Scientist: How does an antibody grip a site that mixes exposed hydrophobic side chains, charged groups and a glycine-rich stretch offering little but backbone? The target is a cystatin domain of potato multicystatin.

Target sequence: KTGGIINVPNPNSPEFQDLARFAVQDYNNTQNAHLEFVENLNVKEQLVSGMMYYITLAATDAGNKKEYEAKIWVKEWEDFKKVIDFKLVGNDSAK

Starting heavy and light chains: VH: EVQLVESGPALVKPTQTLTLTCSFSGFSLSSVHILISWIRQPPGKALEWLALIEVGEGSNYITYSSSLKTRLTISKDTSKSQVVLTMTNMDPVDTATYYCARRVLIPGKSYIQLDLWGRGTLVTVSS VL: QPVLTQPPSASGTPGQRVTISCSGSSSNIGKYPVSWYQQVPGTAPKLLIYGNNKRPSGVPDRFSGSKSATSASLAISGLQSEDEADYYCAASDGDDEFDVVFGGGTKLTVL

Predicted starting complex, target first:
Amino acid sequence: KTGGIINVPNPNSPEFQDLARFAVQDYNNTQNAHLEFVENLNVKEQLVSGMMYYITLAATDAGNKKEYEAKIWVKEWEDFKKVIDFKLVGNDSAK
Amino acid sequence: EVQLVESGPALVKPTQTLTLTCSFSGFSLSSVHILISWIRQPPGKALEWLALIEVGEGSNYITYSSSLKTRLTISKDTSKSQVVLTMTNMDPVDTATYYCARRVLIPGKSYIQLDLWGRGTLVTVSS
Amino acid sequence: QPVLTQPPSASGTPGQRVTISCSGSSSNIGKYPVSWYQQVPGTAPKLLIYGNNKRPSGVPDRFSGSKSATSASLAISGLQSEDEADYYCAASDGDDEFDVVFGGGTKLTVL
């Protein structure tokens, strides 16, 4: 029971930047890391029970800009959000 | 112009299967989630939601009214901009005006409910 | 036997404020946002309020919505003769956010 995945036209709107920061903070807390959010490169969303967001973001790791992919599940009506996955996918502007 | 238009038979016999088509035009299927719902209204009575389907390439989101789901099938043909509802085993109590309506889920915004409705099509089930 | 309960009728005179109630339960209004639809006789319904209290473009600000616990209310201030119509509340119900239920409808008469 999952919908299609679509690209979001404004990935750096305040709401999507806040969602990305939530994912970076969650990663820092759970991995004892110190990533600093820079910007979103791409946001995709998928209709589920709520919305599943796939955010490609840039963050610095000890001064080195890297690309990460975060998967976040949001149910707006419950004020629920959860980071499902967060992974390094590539180095900085090489992509 | 943005439109939804229902089409189908005006009269069906009991036990027959009803097939209704919702033709939609004037709005893009990219960059937003668009869902097409079917709603019916028996003469002089309240609205009753039937089913919905997400339209767009690669999408598979379908859901049905729990009370009627064994009788309903919804499908789409995105290339024709059409959604099709099939309802089996029609009975005189199913006489109603059948509407299709659009629900738009805009990324980063609150859900917009059924913001665009077709004019409806009356289906009479003979006794 | 609609899941959402509305009074079957309401009335007011031009210029008055009228409210229409919608009573539900924790499985619908208590959990999901409420929308309201206006249906002028002989026409298709029109979205009036979504997200409990938001108006789509083109809906006058004299229409307002609110929600408390498991009940919702539509208010119409400055009542006008063209407001004479049927009004339906709606919300999702149960575990499926897209399983929508409607109220029984309220026929508003402008005296």

Colleague: It has to cover the greasy surfaces while leaving polar groups a partner or access to water. Every structure and outcome here is predicted, and none rests on a binding measurement. Numbering runs sequentially along each chain, and residues without a heavy-chain or light-chain label belong to the target.

Scientist: Take heavy-chain V32P with I112V. The valine grazes Ile6, and the isoleucine has no lasting target contact.

Colleague: The pair is predicted to be damaging, and no reliable pose emerges. Proline may distort CDR-H1, but the substitutions cannot be separated.

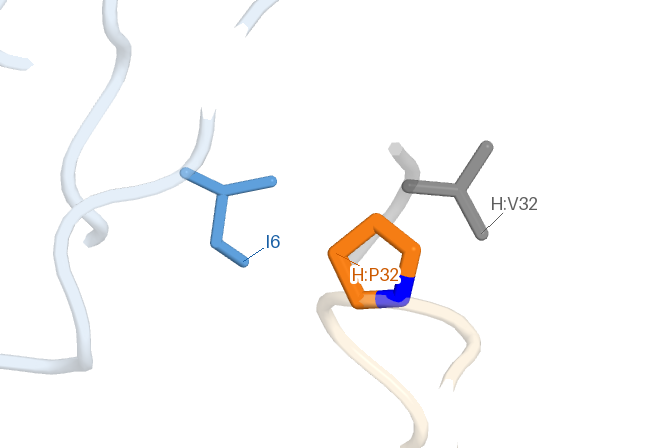
Heavy-chain V32P beside Ile6, with the old side chain gray, the new one orange and target residues blue. Throughout, dashed lines are the polar contacts of just the one model drawn; the discussion ignores those that don't recur across predictions.

Scientist: What about heavy-chain L105S with light-chain Y32I? The leucine rests on Leu47, the tyrosine on Trp77.

Colleague: This mutant is predicted to bind more weakly, with its placement uncertain. Small, polar serine is probably a poor cover for Leu47.

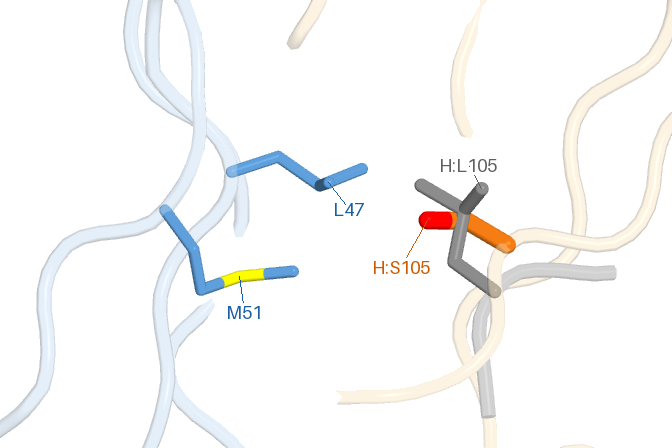
Heavy-chain L105S near Leu47 and Met51.

Scientist: And heavy-chain E54H with P107R? The glutamate lies against Gly3 and hydrogen-bonds to the Gly4 backbone; the proline meets Phe16.

Colleague: They are predicted to be damaging, leaving no dependable pose. Histidine may miss the backbone bond, and arginine replaces a rigid, nonpolar ring with a flexible, charged chain.

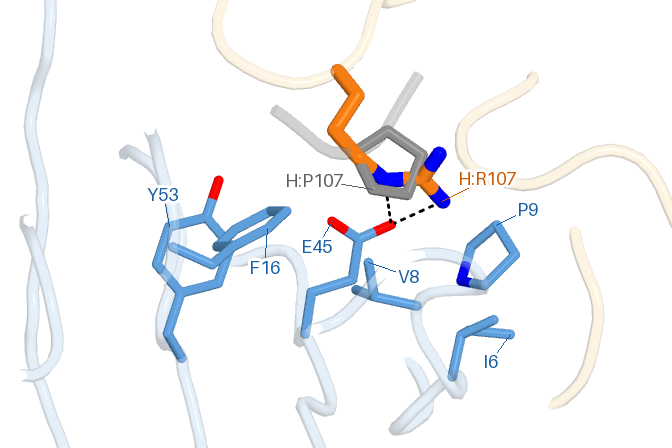
Heavy-chain P107R among Ile6, Val8, Pro9, Phe16, Glu45 and Tyr53.

Scientist: In heavy-chain N60D with G108A, the asparagine brushes Thr2 and Gly3, and the glycine skims Phe16, Glu45 and Tyr53.

Colleague: Weaker binding is predicted, without a convincing pose. Such faint original contacts do not explain the loss.

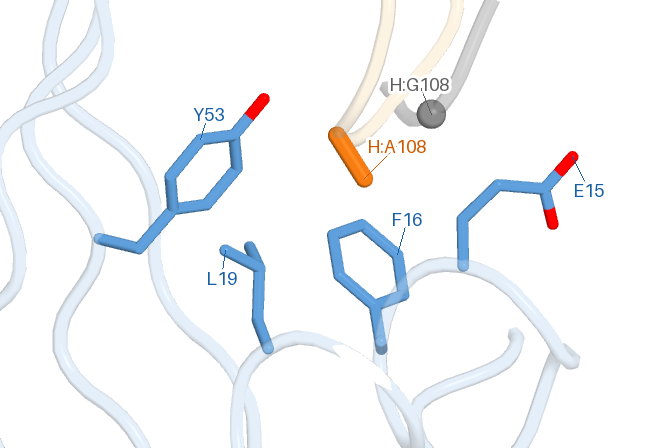
Heavy-chain G108A near Glu15, Phe16, Leu19 and Tyr53.

Scientist: How does heavy-chain L35K with S59E fare? The leucine touches Leu47, while the serine just reaches Gly3 and Gly4.

Colleague: It is predicted to be severely damaging, and the complex is poorly defined. Burying a lysine charge against Leu47 could be costly, though the glutamate may contribute.

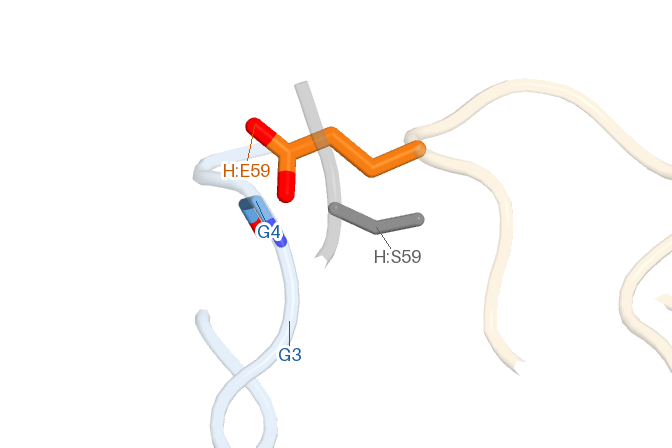
Heavy-chain S59E beside Gly3 and Gly4.

Scientist: Consider heavy-chain G108Q with light-chain P33M. That glycine skims Phe16, Glu45 and Tyr53, and the proline grazes Trp77.

Colleague: The mutant is predicted to bind more weakly, with no trustworthy pose. Glutamine may be too polar beside the aromatic rings, or losing proline may loosen CDR-L1.

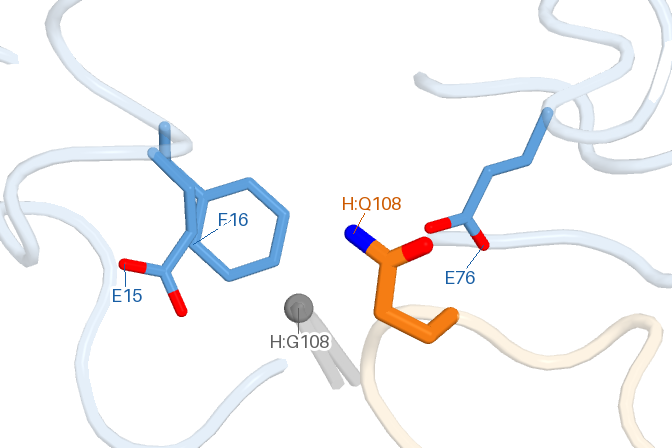
Heavy-chain G108Q overlaid on the earlier pose, with Glu15, Phe16 and Glu76.

Scientist: What of heavy-chain Y61A with light-chain F98G? The tyrosine spans Lys1, Thr2, Gly3, Leu47 and Val48, and the phenylalanine also leans on Leu47.

Colleague: Much weaker binding is predicted, and no clear pose remains. Removing both rings probably strips away much of the enclosure around Leu47.

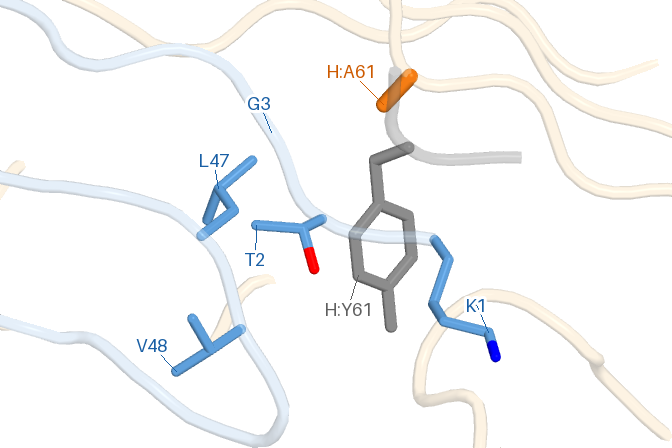
Heavy-chain Y61A with Lys1, Thr2, Gly3, Leu47 and Val48.

Scientist: Suppose the substitutions are heavy-chain Y61F and G108L. The tyrosine covers Leu47, Val48 and the N-terminus; the glycine only skims Phe16, Glu45 and Tyr53.

Colleague: Together they are predicted to be advantageous, and this mutant replaces the start as the working design. The phenylalanine retains Lys1, Thr2 and Leu47. The leucine settles against Glu15, Phe16 and Tyr53, and its backbone hydrogen-bonds to Tyr53. It plausibly covers hydrophobic surface that alanine is too short and glutamine too polar to use, although neither substitution appears alone.

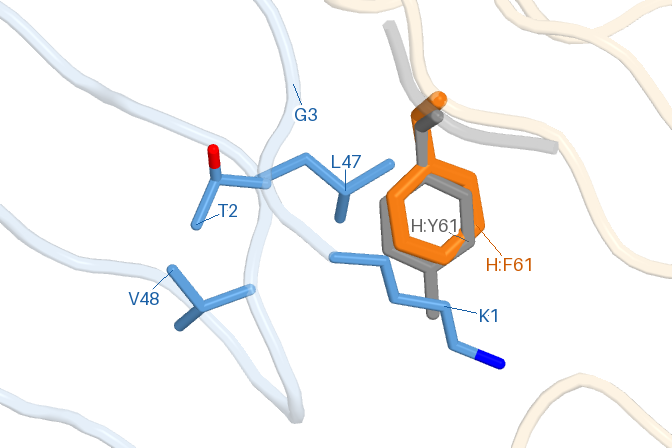
Heavy-chain Y61F with Lys1, Thr2, Gly3, Leu47 and Val48.

Scientist: From there, what about heavy-chain E54W with light-chain D96K? The glutamate bonds to the Gly4 backbone, and the aspartate forms a salt bridge with Lys1.

Colleague: That is predicted to be damaging. Tryptophan lies on Gly3 and Gly4 without the hydrogen bond, the new lysine finds no stable partner, and heavy-chain Leu35 leaves Leu47. Fresh contacts with Val74 and Trp77 elsewhere apparently cannot compensate.

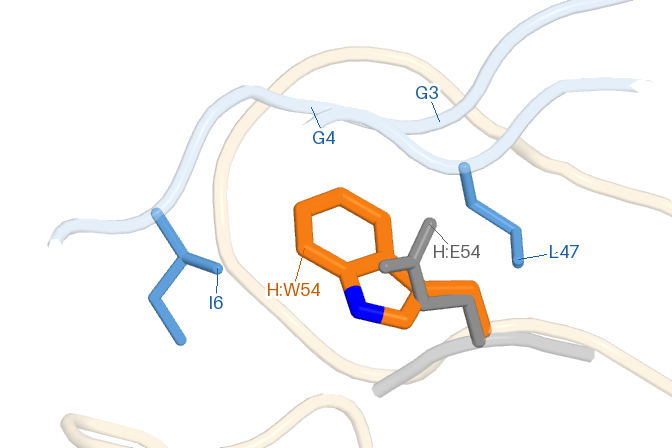
Heavy-chain E54W near Gly3, Gly4, Ile6 and Leu47.

Scientist: And heavy-chain V32M with S59Y? The valine brushes Ile6 and Glu45, the serine Gly3 and Gly4.

Colleague: These are predicted to be tolerated, with little change, so the working design stands. Methionine still only grazes Ile6. Tyrosine rests on Gly4 and Ile6, but heavy-chain Thr63 loses its hydrogen bond to Lys1, perhaps cancelling the gain.

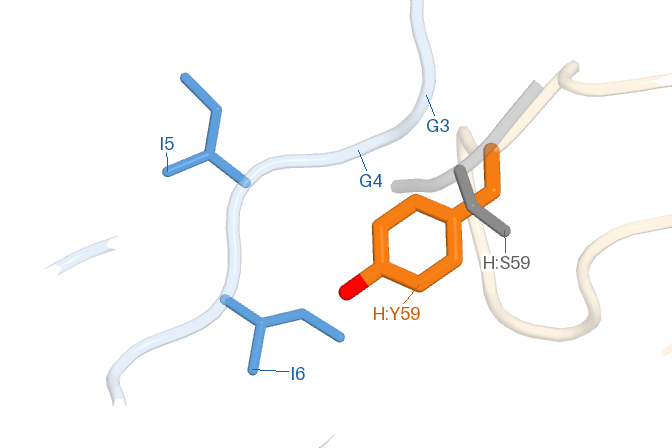
Heavy-chain S59Y along Gly3, Gly4, Ile5 and Ile6.

Scientist: Heavy-chain L35Y with E54T replaces the leucine against Leu47 and the glutamate bonded to Gly4. What follows?

Colleague: The mutant is predicted to bind far more weakly and has no credible pose. Tyrosine may crowd Leu47, while threonine is probably too short to reach the Gly4 backbone.

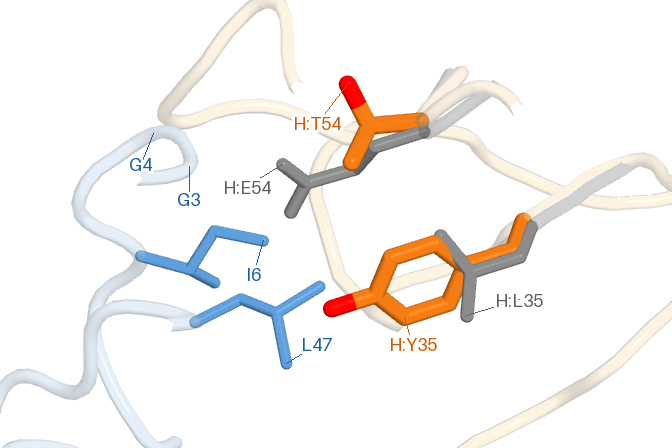
Heavy-chain E54T and L35Y overlaid on the earlier pose, with Gly3, Gly4, Ile6 and Leu47.

Scientist: How about heavy-chain S31T with light-chain Y32I? The serine touches Pro9, and the tyrosine lies on Trp77.

Colleague: Tighter binding is predicted, and both enter the working design. Threonine makes no persistent contact, while isoleucine stays on Trp77, joined by light-chain Lys31. Heavy-chain Phe61 gains a backbone hydrogen bond with Thr2. The salt bridge and hydrogen bond to Lys1 disappear, as does the heavy-chain His33 contact with Leu47. Better coverage of Trp77 may help, which would point to heavy-chain L105S as the trouble in the earlier pairing.

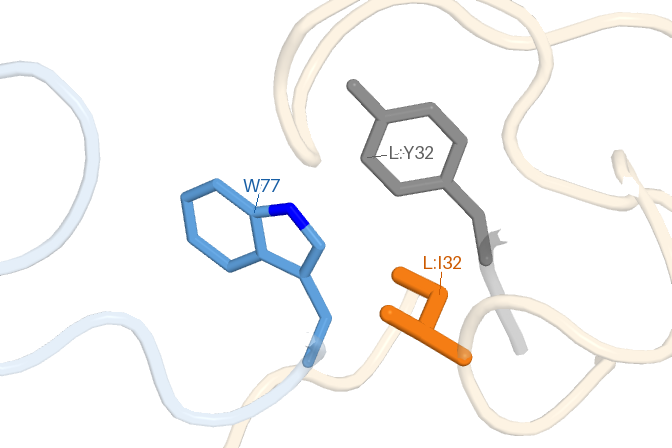
Light-chain Y32I against Trp77.

Scientist: Take heavy-chain F61Y with I112V. The phenylalanine covers Leu47 and Val48 and shares that backbone bond with Thr2; the isoleucine has no regular target contact.

Colleague: This combination is predicted to be damaging. Tyrosine keeps Leu47 and Val48, but the backbone bonds from heavy-chain positions 60 and 61 to Thr2 vanish. Valine stays clear of the target, so any harm it does is probably indirect.

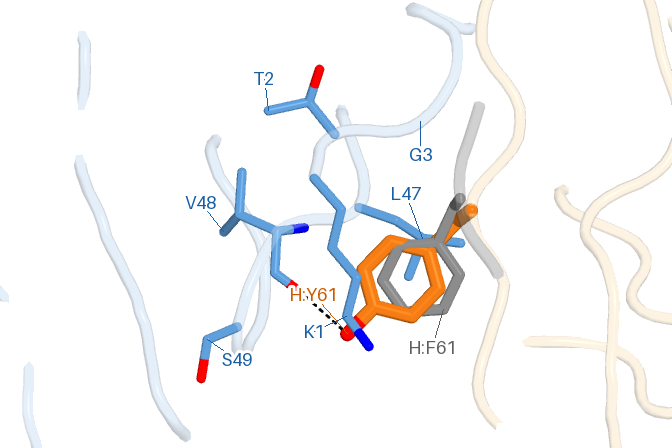
Heavy-chain F61Y with Lys1, Thr2, Gly3, Leu47, Val48 and Ser49.

Scientist: What about heavy-chain F61Q with L108F? The phenylalanine engages Thr2, Leu47 and Val48; the leucine sits on Glu15 and Phe16 and bonds to Tyr53.

Colleague: A large drop in affinity is predicted. Glutamine retains only Leu47. The new phenylalanine reaches Leu19 but lacks the backbone bond to Tyr53, and heavy-chain Glu54 loses its bond to Gly4. Losing one ring and wedging in another may disturb both regions.

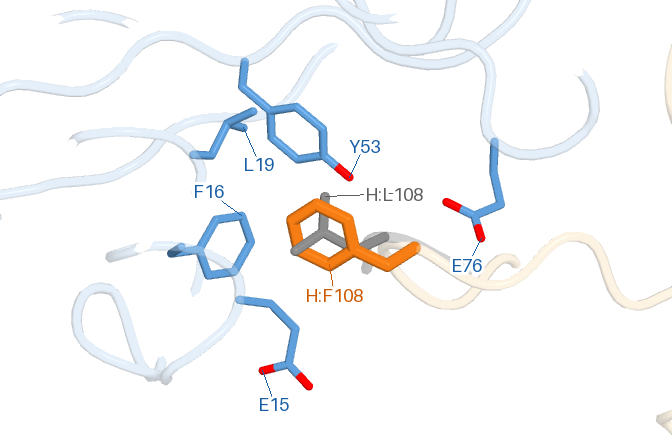
Heavy-chain L108F among Glu15, Phe16, Leu19, Tyr53 and Glu76.

Scientist: And heavy-chain V32L with F61Y? The valine grazes Ile6, while the phenylalanine again engages Thr2, Leu47 and Val48.

Colleague: It is predicted to bind more tightly and becomes the working design. The leucine has no consistent contact. Tyrosine covers Leu47 and Val48 and now hydrogen-bonds to the Val48 backbone, although the Thr2 bonds go and heavy-chain Leu35 leaves Leu47. Since F61Y also appears in a weaker mutant, its effect seems to depend on the accompanying substitution, perhaps through loop shape.

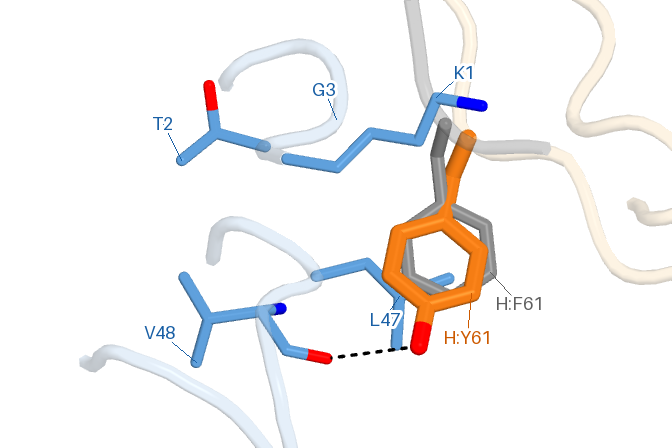
Heavy-chain F61Y with Lys1, Thr2, Gly3, Leu47 and Val48.

Scientist: Consider heavy-chain H33N with E54D. The histidine contacts Ile6, Leu47 and Met51 and hydrogen-bonds to Glu45; the glutamate touches Gly3 and bonds to Gly4.

Colleague: The pair is predicted to be damaging. The pose moves, asparagine keeps only Ile6, aspartate merely brushes the glycines, and heavy-chain Tyr61 loses its Val48 bond. Both replacements are probably too short, so polarity or charge alone seems insufficient.

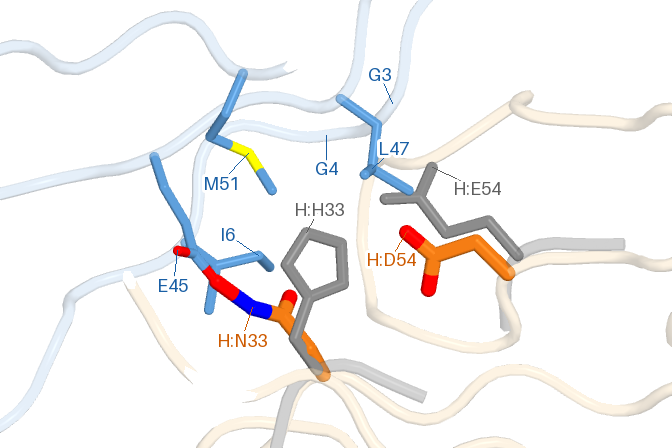
Heavy-chain H33N and E54D with Gly3, Gly4, Ile6, Glu45, Leu47 and Met51.

Scientist: Which design is best overall?

Colleague: The one carrying heavy-chain S31T, V32L and G108L and light-chain Y32I, with heavy-chain Tyr61 restored. It is predicted to bind much more tightly than the start, with moderate confidence in its interface.

Its sequences are: VH: EVQLVESGPALVKPTQTLTLTCSFSGFSLSTLHILISWIRQPPGKALEWLALIEVGEGSNYITYSSSLKTRLTISKDTSKSQVVLTMTNMDPVDTATYYCARRVLIPLKSYIQLDLWGRGTLVTVSS VL: QPVLTQPPSASGTPGQRVTISCSGSSSNIGKIPVSWYQQVPGTAPKLLIYGNNKRPSGVPDRFSGSKSATSASLAISGLQSEDEADYYCAASDGDDEFDVVFGGGTKLTVL

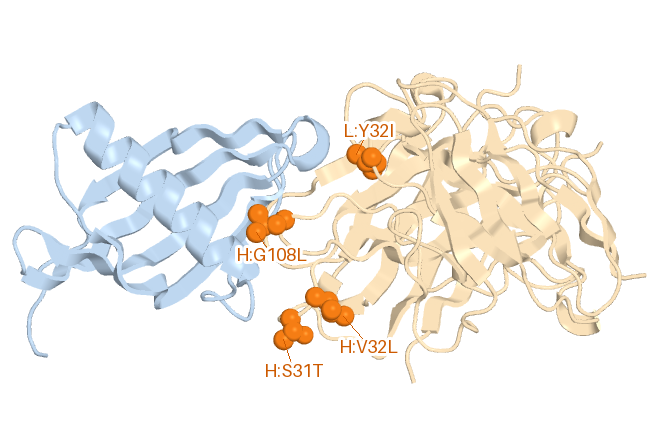
The whole final complex, with the target pale blue, the binder pale orange and side chains that differ from the start as orange spheres.

Scientist: So what does this target want?

Colleague: The predictions favor a hydrophobic enclosure for Leu47, built from heavy-chain Leu105, light-chain Phe98 and an aromatic ring at heavy-chain 61. They favor heavy-chain Pro107 and Leu108 over Phe16, with the leucine's backbone bonded to Tyr53, and light-chain Lys31, Ile32 and Glu97 around Trp77. Polar side chains need reach: heavy-chain His33 to Glu45, and heavy-chain Glu54 to the Gly4 backbone. The Lys1 salt bridge appears dispensable.

With the caution that substitutions come in pairs, the predictions argue against shrinking or charging the side chains around Leu47, adding aromatic bulk at heavy-chain 35 or 108, and replacing heavy-chain Glu54, even with aspartate.